A binder for the cytochrome c oxidase copper chaperone faces a mixed chemical problem. The site offers helices crowded with charges of both signs, greasy side chains among them, and neighbouring loops. How can one small protein cover the nonpolar parts while suiting the charges beside them?

The target's sequence: MTETVKTTSTHSGVLPIGKDGKPLKPCCACPETKKVRDQCIFEKGEENCQELIQAHLTCMRNLGFKI

The starting design, a 94-residue minibinder: DEGKREFRRMIRRVARELPPKDPRLFRRLMRLLRALLRAPSLSSRNFRNLVQFLERQIRDASGSPDDRDDLVRQIIDELIEFAEKNGVDVSFLQ

This is the structural model for those sequences.
Amino acid sequence: MTETVKTTSTHSGVLPIGKDGKPLKPCCACPETKKVRDQCIFEKGEENCQELIQAHLTCMRNLGFKI
Amino acid sequence: DEGKREFRRMIRRVARELPPKDPRLFRRLMRLLRALLRAPSLSSRNFRNLVQFLERQIRDASGSPDDRDDLVRQIIDELIEFAEKNGVDVSFLQ
Repeated sequence: MTETVKTTSTHSGVLPIGKDGKPLKPCCACPETKKVRDQCIFEKGEENCQELIQAHLTCMRNLGFKI
Repeated sequence: DEGKREFRRMIRRVARELPPKDPRLFRRLMRLLRALLRAPSLSSRNFRNLVQFLERQIRDASGSPDDRDDLVRQIIDELIEFAEKNGVDVSFLQ
């Protein structure tokens, strides 16, 4: 019996792999959504930027980050 | 001014939690943050927004401690853009 294990529990040390074969870094992944999120925070404060915060989180989750 | 005091405390936290390996980057970051702290054009709201921005950078870094230099370069670039939009002179940073 061979089962594909698709269920990922919380493993904070497991990072998705970039094109160079190295783990992607949470600080630096999804730079486009990060930049627009941060600019919104500068101008309006976090309370008024929830859509852009979620867009960045979605981008990170699509890369496989557990967040 | 509570926003400014929070920002001053955040500067110390950044120095503790996000030091880059390159000392030139560290000096640039600290000079930029202190220039923002002293800027007369910044409101208490500006300081609170800066604190929120920096707190997010620290949170983003928690899973990736090895590449502080790249993160700090990004922080510097974004802070320069903020400073220019708010009339803070950053030409000393060339």

Every structure here is computed, and every effect on binding is a prediction rather than a measurement.

At the outset, the binder's third and fourth helices surround target F42, with polar contacts on either side. Each variant is compared with the parent sequence, the best design up to that point. Substitutions always refer to the binder.

## Around the target's F42

What do N49K, F53H and Q74F do together? N49 touches target F42 and hydrogen-bonds to the backbone there and at I41, F53 lies against target D38 and F42, and Q74 hydrogen-bonds to target K34.

The variant scores far below the parent sequence. K49 shifts its backbone bond to target E43, H53 keeps the same neighbours with a more polar ring, and F74 trades its hydrogen bond for contact with target C28. Any of these could contribute.

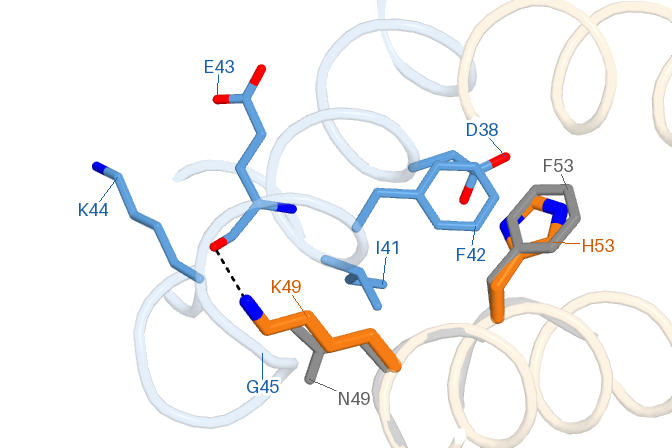
N49K and F53H near target D38, I41, F42 and E43, with old side chains gray, new ones orange and target residues blue. These views use one predicted model apiece and draw its polar contacts as dashes; the text follows the consensus of the predictions, so the two can differ.

## Two charged positions

What about R56Y with E78D? R56 rests on target R37, I41 and I53 and forms a salt bridge with E46. E78 pairs with target K34 and touches D38 and F42.

Predicted binding is improved, and both substitutions are carried forward. Y56 covers the same residues and hydrogen-bonds to target E46, without putting a positive charge beside R37, which may help. D78 pairs with target K35 but remains near the like charge of D38.

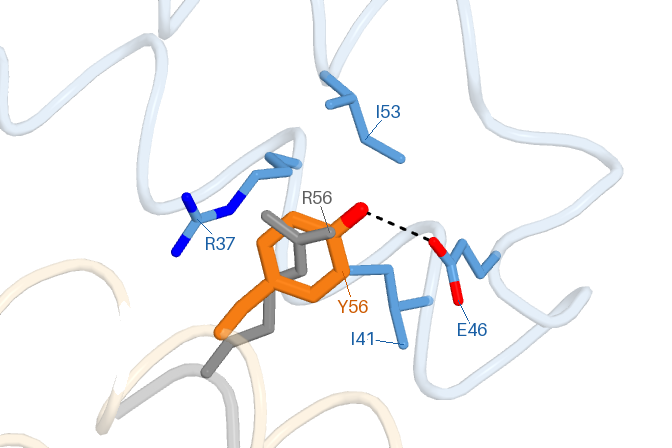
R56Y among target R37, I41, E46 and I53.

## The loop and position 78

Suppose we make S64F, D66E and D78R? In the binder's loop, S64 touches target P26 and D66 touches K25, while D78 on the fourth helix pairs with target K35.

Predicted affinity is higher, so this becomes the parent sequence. F64 spreads across target L15, P26, F65 and I67, and E66 lies on P26 and C27. R78 forms a salt bridge with target D38. Burying nonpolar surface and turning a repulsion into an attraction are both plausible reasons.

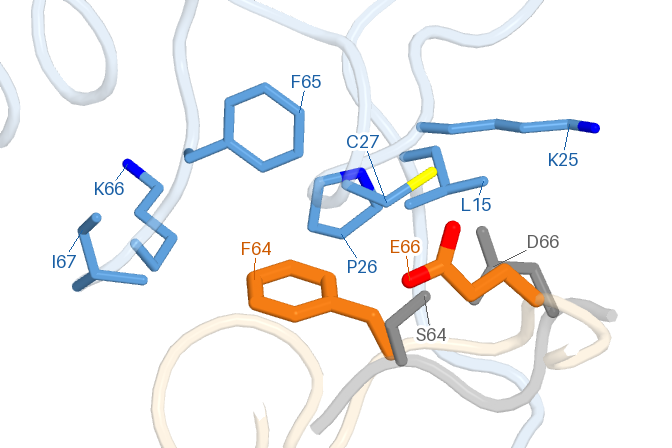
S64F and D66E beside target L15, K25, P26, C27, F65 and I67.

## Leucine, serine and isoleucine

How do Y56L, F64S and L71I fare? Y56 spans target R37, I41, E46 and I53, F64 covers the target's nonpolar loop patch, and L71 touches target C27.

Predicted binding is sharply reduced. I71 still meets target C27, but L56 retains only R37 and S64 just grazes P26. Removing the two rings probably leaves too much surface uncovered.

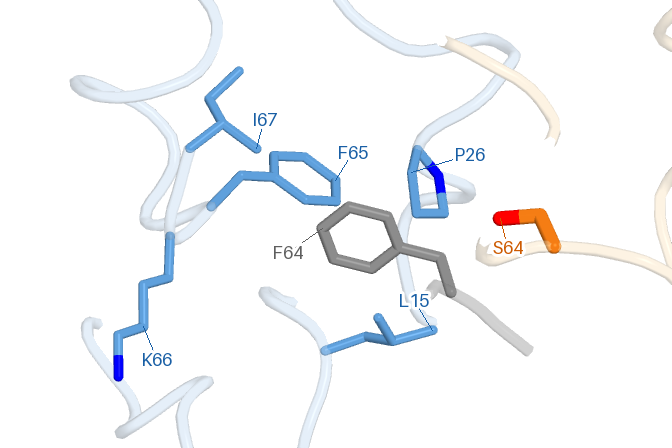
F64S facing target L15, P26, F65 and I67.

## Positions 26, 56 and 71

What follows from F26S, Y56R and L71Y? F26 has no lasting contact with the target, Y56 hydrogen-bonds to target E46, and L71 rests on C27.

Predicted binding is essentially unchanged, and the parent sequence stays. S26 makes no steady contact either, R56 restores the salt bridge with target E46, and Y71 reaches P26 as well as C27. Arginine may be nearly as suitable as tyrosine at 56, or Y71 may offset a loss.

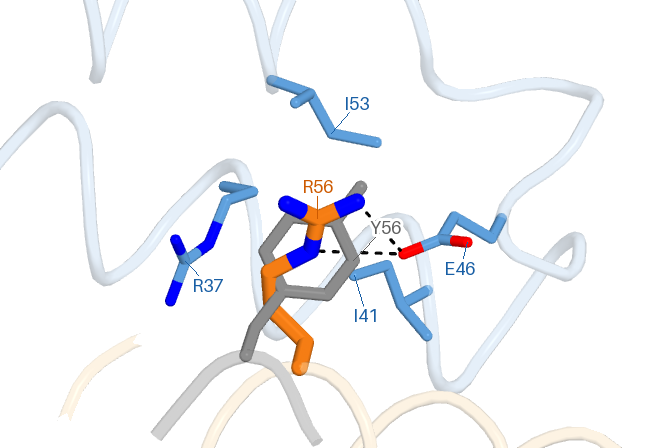
Y56R among target R37, I41, E46 and I53.

## Branching and charge

What if we combine L50I, D60R and L79I? Both leucines press against target F42, and D60 forms a salt bridge with target R37.

This variant falls far below the parent sequence. Both isoleucines still touch target F42, but R60 sets a positive charge next to R37, and binder Q57 loses its hydrogen bonds to target K34 and D38. Repulsion is a likely cause, though the altered branching could matter too.

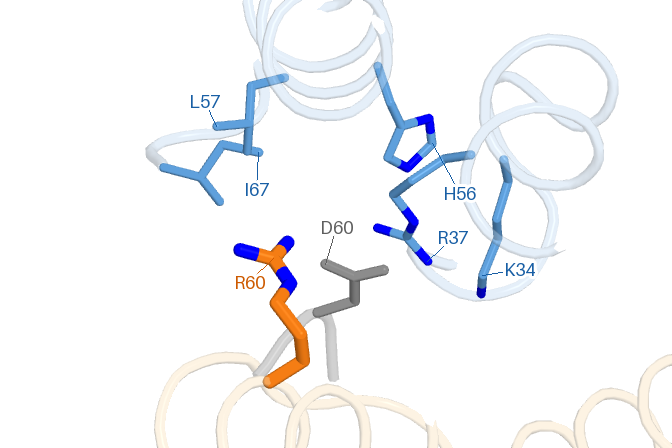
D60R near target K34, R37 and H56.

## Tryptophan, glutamine and isoleucine

Where do F53W, F64Q and E66I take us? F53 sits on target D38 and F42, F64 on the loop patch, and E66 on target P26 and C27.

Predicted affinity is much lower. W53 adds a hydrogen bond to target D38, but binder Q57 loses its own, and L79 leaves target F42. Q64 and I66 only brush the target. A loosened loop and crowding by the larger ring could each be responsible.

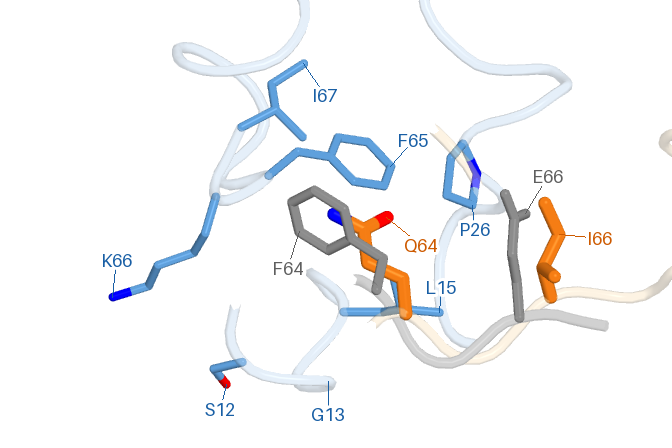
F64Q and E66I opposite target L15, P26, F65 and I67.

## Two rings on the third helix

What happens with F53L and Y56R? F53 contacts target D38 and F42, while Y56 lies across R37, I41, E46 and I53.

The pair scores below the parent sequence. L53 keeps its neighbours, but binder L50 comes away from target F42, and R56, though paired with E46, misses I41 and I53. Since Y56R was tolerated in other company, suspicion falls on the smaller side chain at 53.

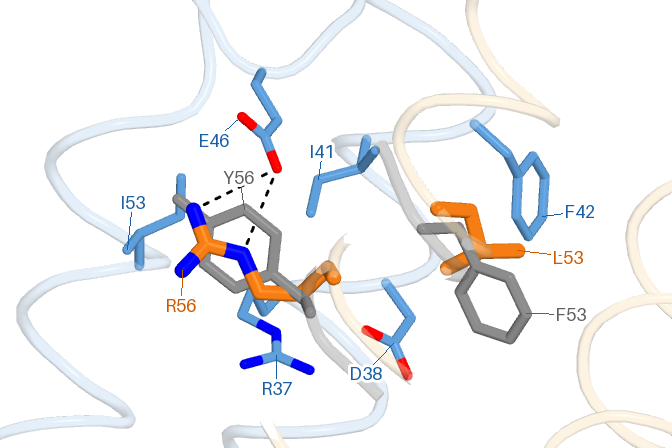
Y56R and F53L with target R37, D38, I41, F42, E46 and I53.

## Lysine and asparagine

How does the design respond to L50K and E66N? L50 leans on target F42, and E66 on P26 and C27.

Predicted binding is reduced. K50 still touches target F42 and hydrogen-bonds to its backbone, but binder N49 loses its hold on that residue. The shorter N66 merely skims the target's loop. The new bond apparently fails to repay these losses.

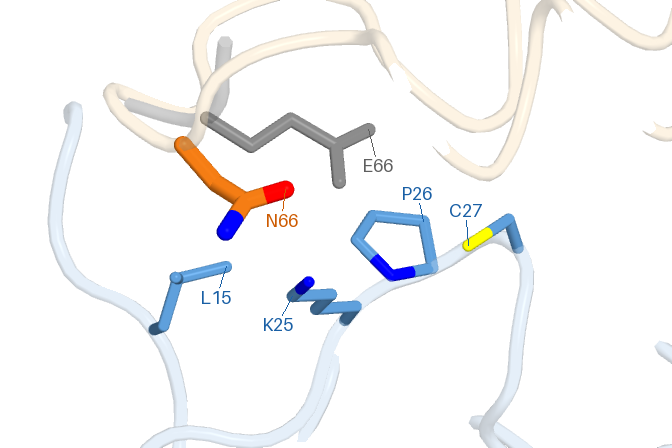
E66N near target L15, K25, P26 and C27.

## Isoleucine and methionine

What comes of Q52I with F64M? Q52 touches target E46 and hydrogen-bonds to its backbone, while F64 covers target L15, P26, F65 and I67.

Predicted affinity is lower. I52 gains target I41 but cannot make the hydrogen bond, and M64 reaches only P26 and C27. Being nonpolar seems insufficient at 64, where a broad ring may fit better than a flexible chain.

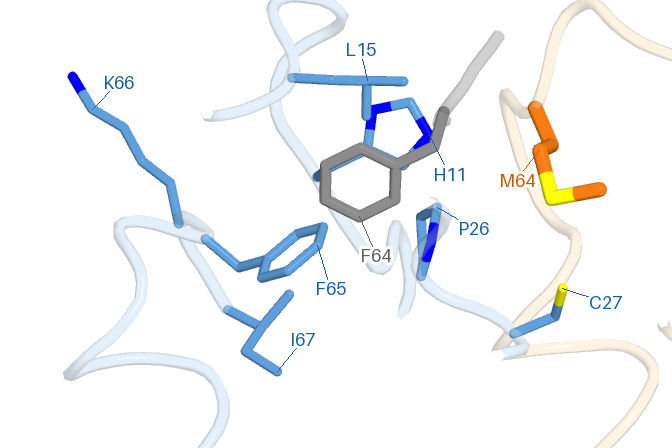
F64M beside target L15, P26, C27, F65 and I67.

## An amide and two tyrosines

And if we try Q52N, D60Y and F64Y? Q52 bonds to the backbone of target E46, D60 pairs with R37, and F64 occupies the loop patch.

The result scores far below the parent sequence. N52 still hydrogen-bonds to target E46, but Y60 exchanges the salt bridge for contact with target P26 and M60. Y64 bonds to the backbone of target K66 and loses L15 and I67. The two tyrosines may compete for room around P26.

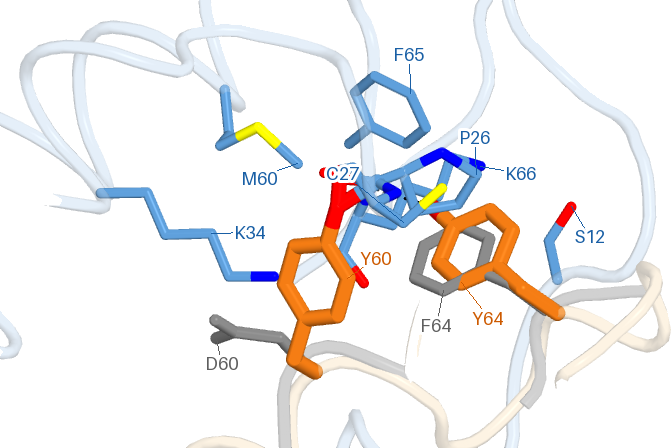
F64Y and D60Y near target P26, M60, F65 and K66.

## Along the third helix

What is the effect of L50F, Q52L and Y56N? L50 meets target F42, Q52 bonds to the E46 backbone, and Y56 stretches from target R37 to I53.

The variant scores below the parent sequence. F50 stays on target F42, and L52 touches I41, E46 and I53, but N56 reaches only R37. Leucine at 52 perhaps cannot replace both the tyrosine's coverage and the glutamine's hydrogen bond.

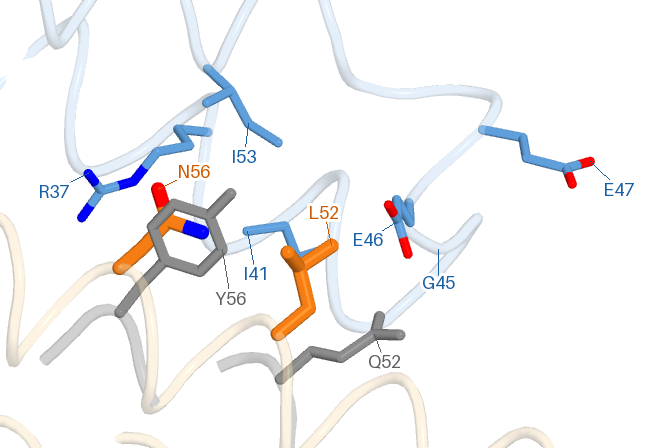
Y56N and Q52L around target R37, I41, E46 and I53.

## Two arginines and a leucine

What do K4R, F53L and G63R bring? K4 makes no steady target contact, F53 rests on target D38 and F42, and G63 grazes target H11.

Predicted binding is reduced. R4 also lacks steady contact, and R63 meets target I67. With L53, binder L50 again loses target F42, suggesting that phenylalanine helps organize this cluster, although replacing a flexible loop glycine could also carry a cost.

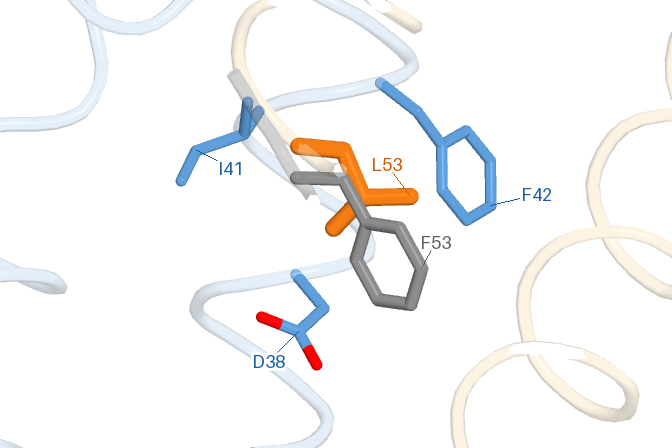
F53L next to target D38, I41 and F42.

## Tyrosines at 57 and 71

How about Q57Y and L71Y? Q57 hydrogen-bonds to target K34 and D38, and L71 touches C27.

Predicted affinity is about the same, so neither is kept. Y57 retains a bond to target D38, and Y71 adds one to the C27 backbone. Meanwhile binder D60 loses target R37, and F64 loses part of its patch, so gains and losses may cancel.

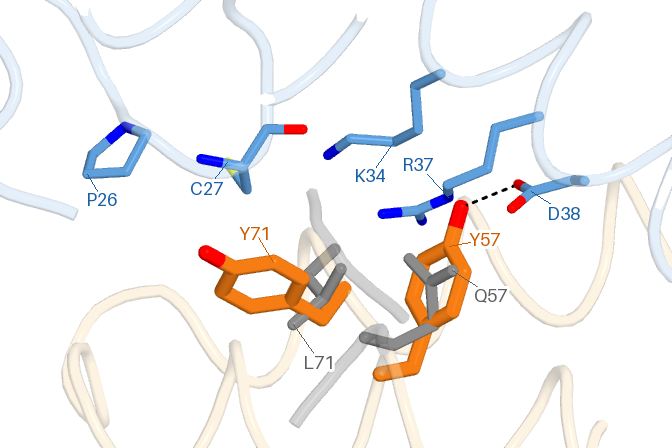
Q57Y and L71Y with target P26, C27, K34 and D38.

## Tyrosines at 57 and 67

What if Q57Y comes with D67Y? Q57 links target K34 and D38, whereas D67 has no steady target contact in the parent sequence.

This scores roughly level with the parent sequence, which is retained. Y57 lies on target K34 and D38, and Y67 covers L15, K25, P26 and C27. Binder D60 switches from target R37 to K34, and E66 leaves P26. The added contact may simply displace existing ones.

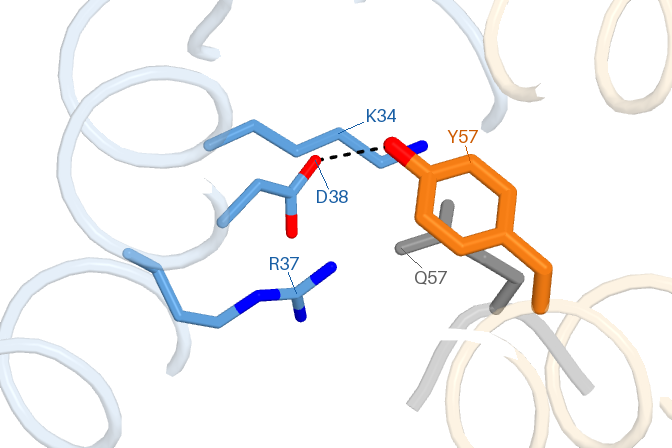
Q57Y beside target K34, R37 and D38.

## Two glutamates and an alanine

What do Y56E, D60E and R78A produce? Y56 covers target R37, I41, E46 and I53, D60 pairs with R37, and R78 pairs with target D38.

Predicted affinity is lower. Both glutamates form salt bridges with target R37, but E56 gives up I41 and I53 and sits near the like charge of E46. A78 touches only target F42. Those losses probably outweigh the extra charge pair.

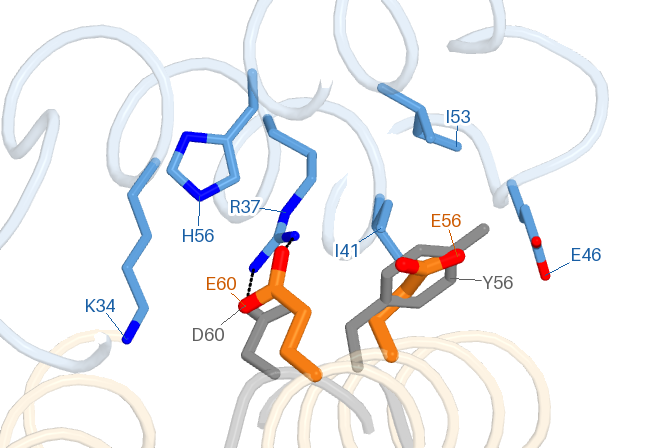
Y56E and D60E near target R37, I41, E46 and H56.

## What this target asks of a binder

The best design carries R56Y, S64F, D66E and E78R relative to the start. It scores far above that start, and its interface is predicted with confidence.

Its sequence: DEGKREFRRMIRRVARELPPKDPRLFRRLMRLLRALLRAPSLSSRNFRNLVQFLEYQIRDASGFPEDRDDLVRQIIDRLIEFAEKNGVDVSFLQ

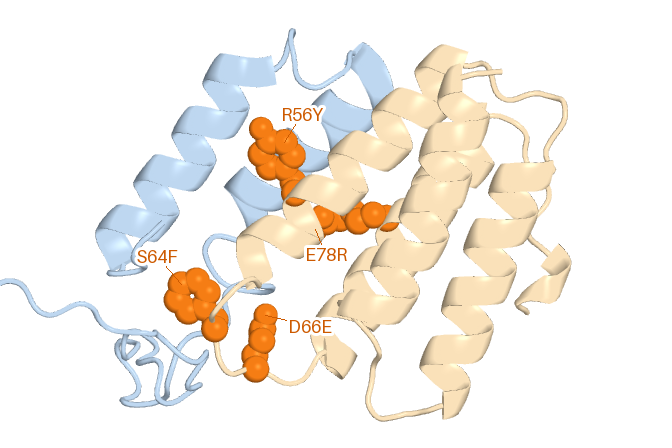
The final complex, with the target pale blue, the binder pale orange and side chains that differ from the start as orange spheres.

Because substitutions came in groups, each position's role is an inference. The predictions favor enclosing target F42 with binder L50, F53, L79 and F82, and laying phenylalanine at 64 across target L15, P26, F65 and I67. Position 56 suits a long side chain that covers target I41 and I53 and bonds to E46: tyrosine, or in some settings arginine.

Around these, the predictions favor amides at 49 and 52 for the target's backbone, aspartate at 60 facing target R37, glutamate at 66 along P26 and C27, and arginine at 78 facing D38. Positions 57, 67 and 71 tolerate tyrosine without evident gain. They disfavor replacing F53 or F64, even with other rings, shortening the side chain at 56, and placing a positive charge at 60.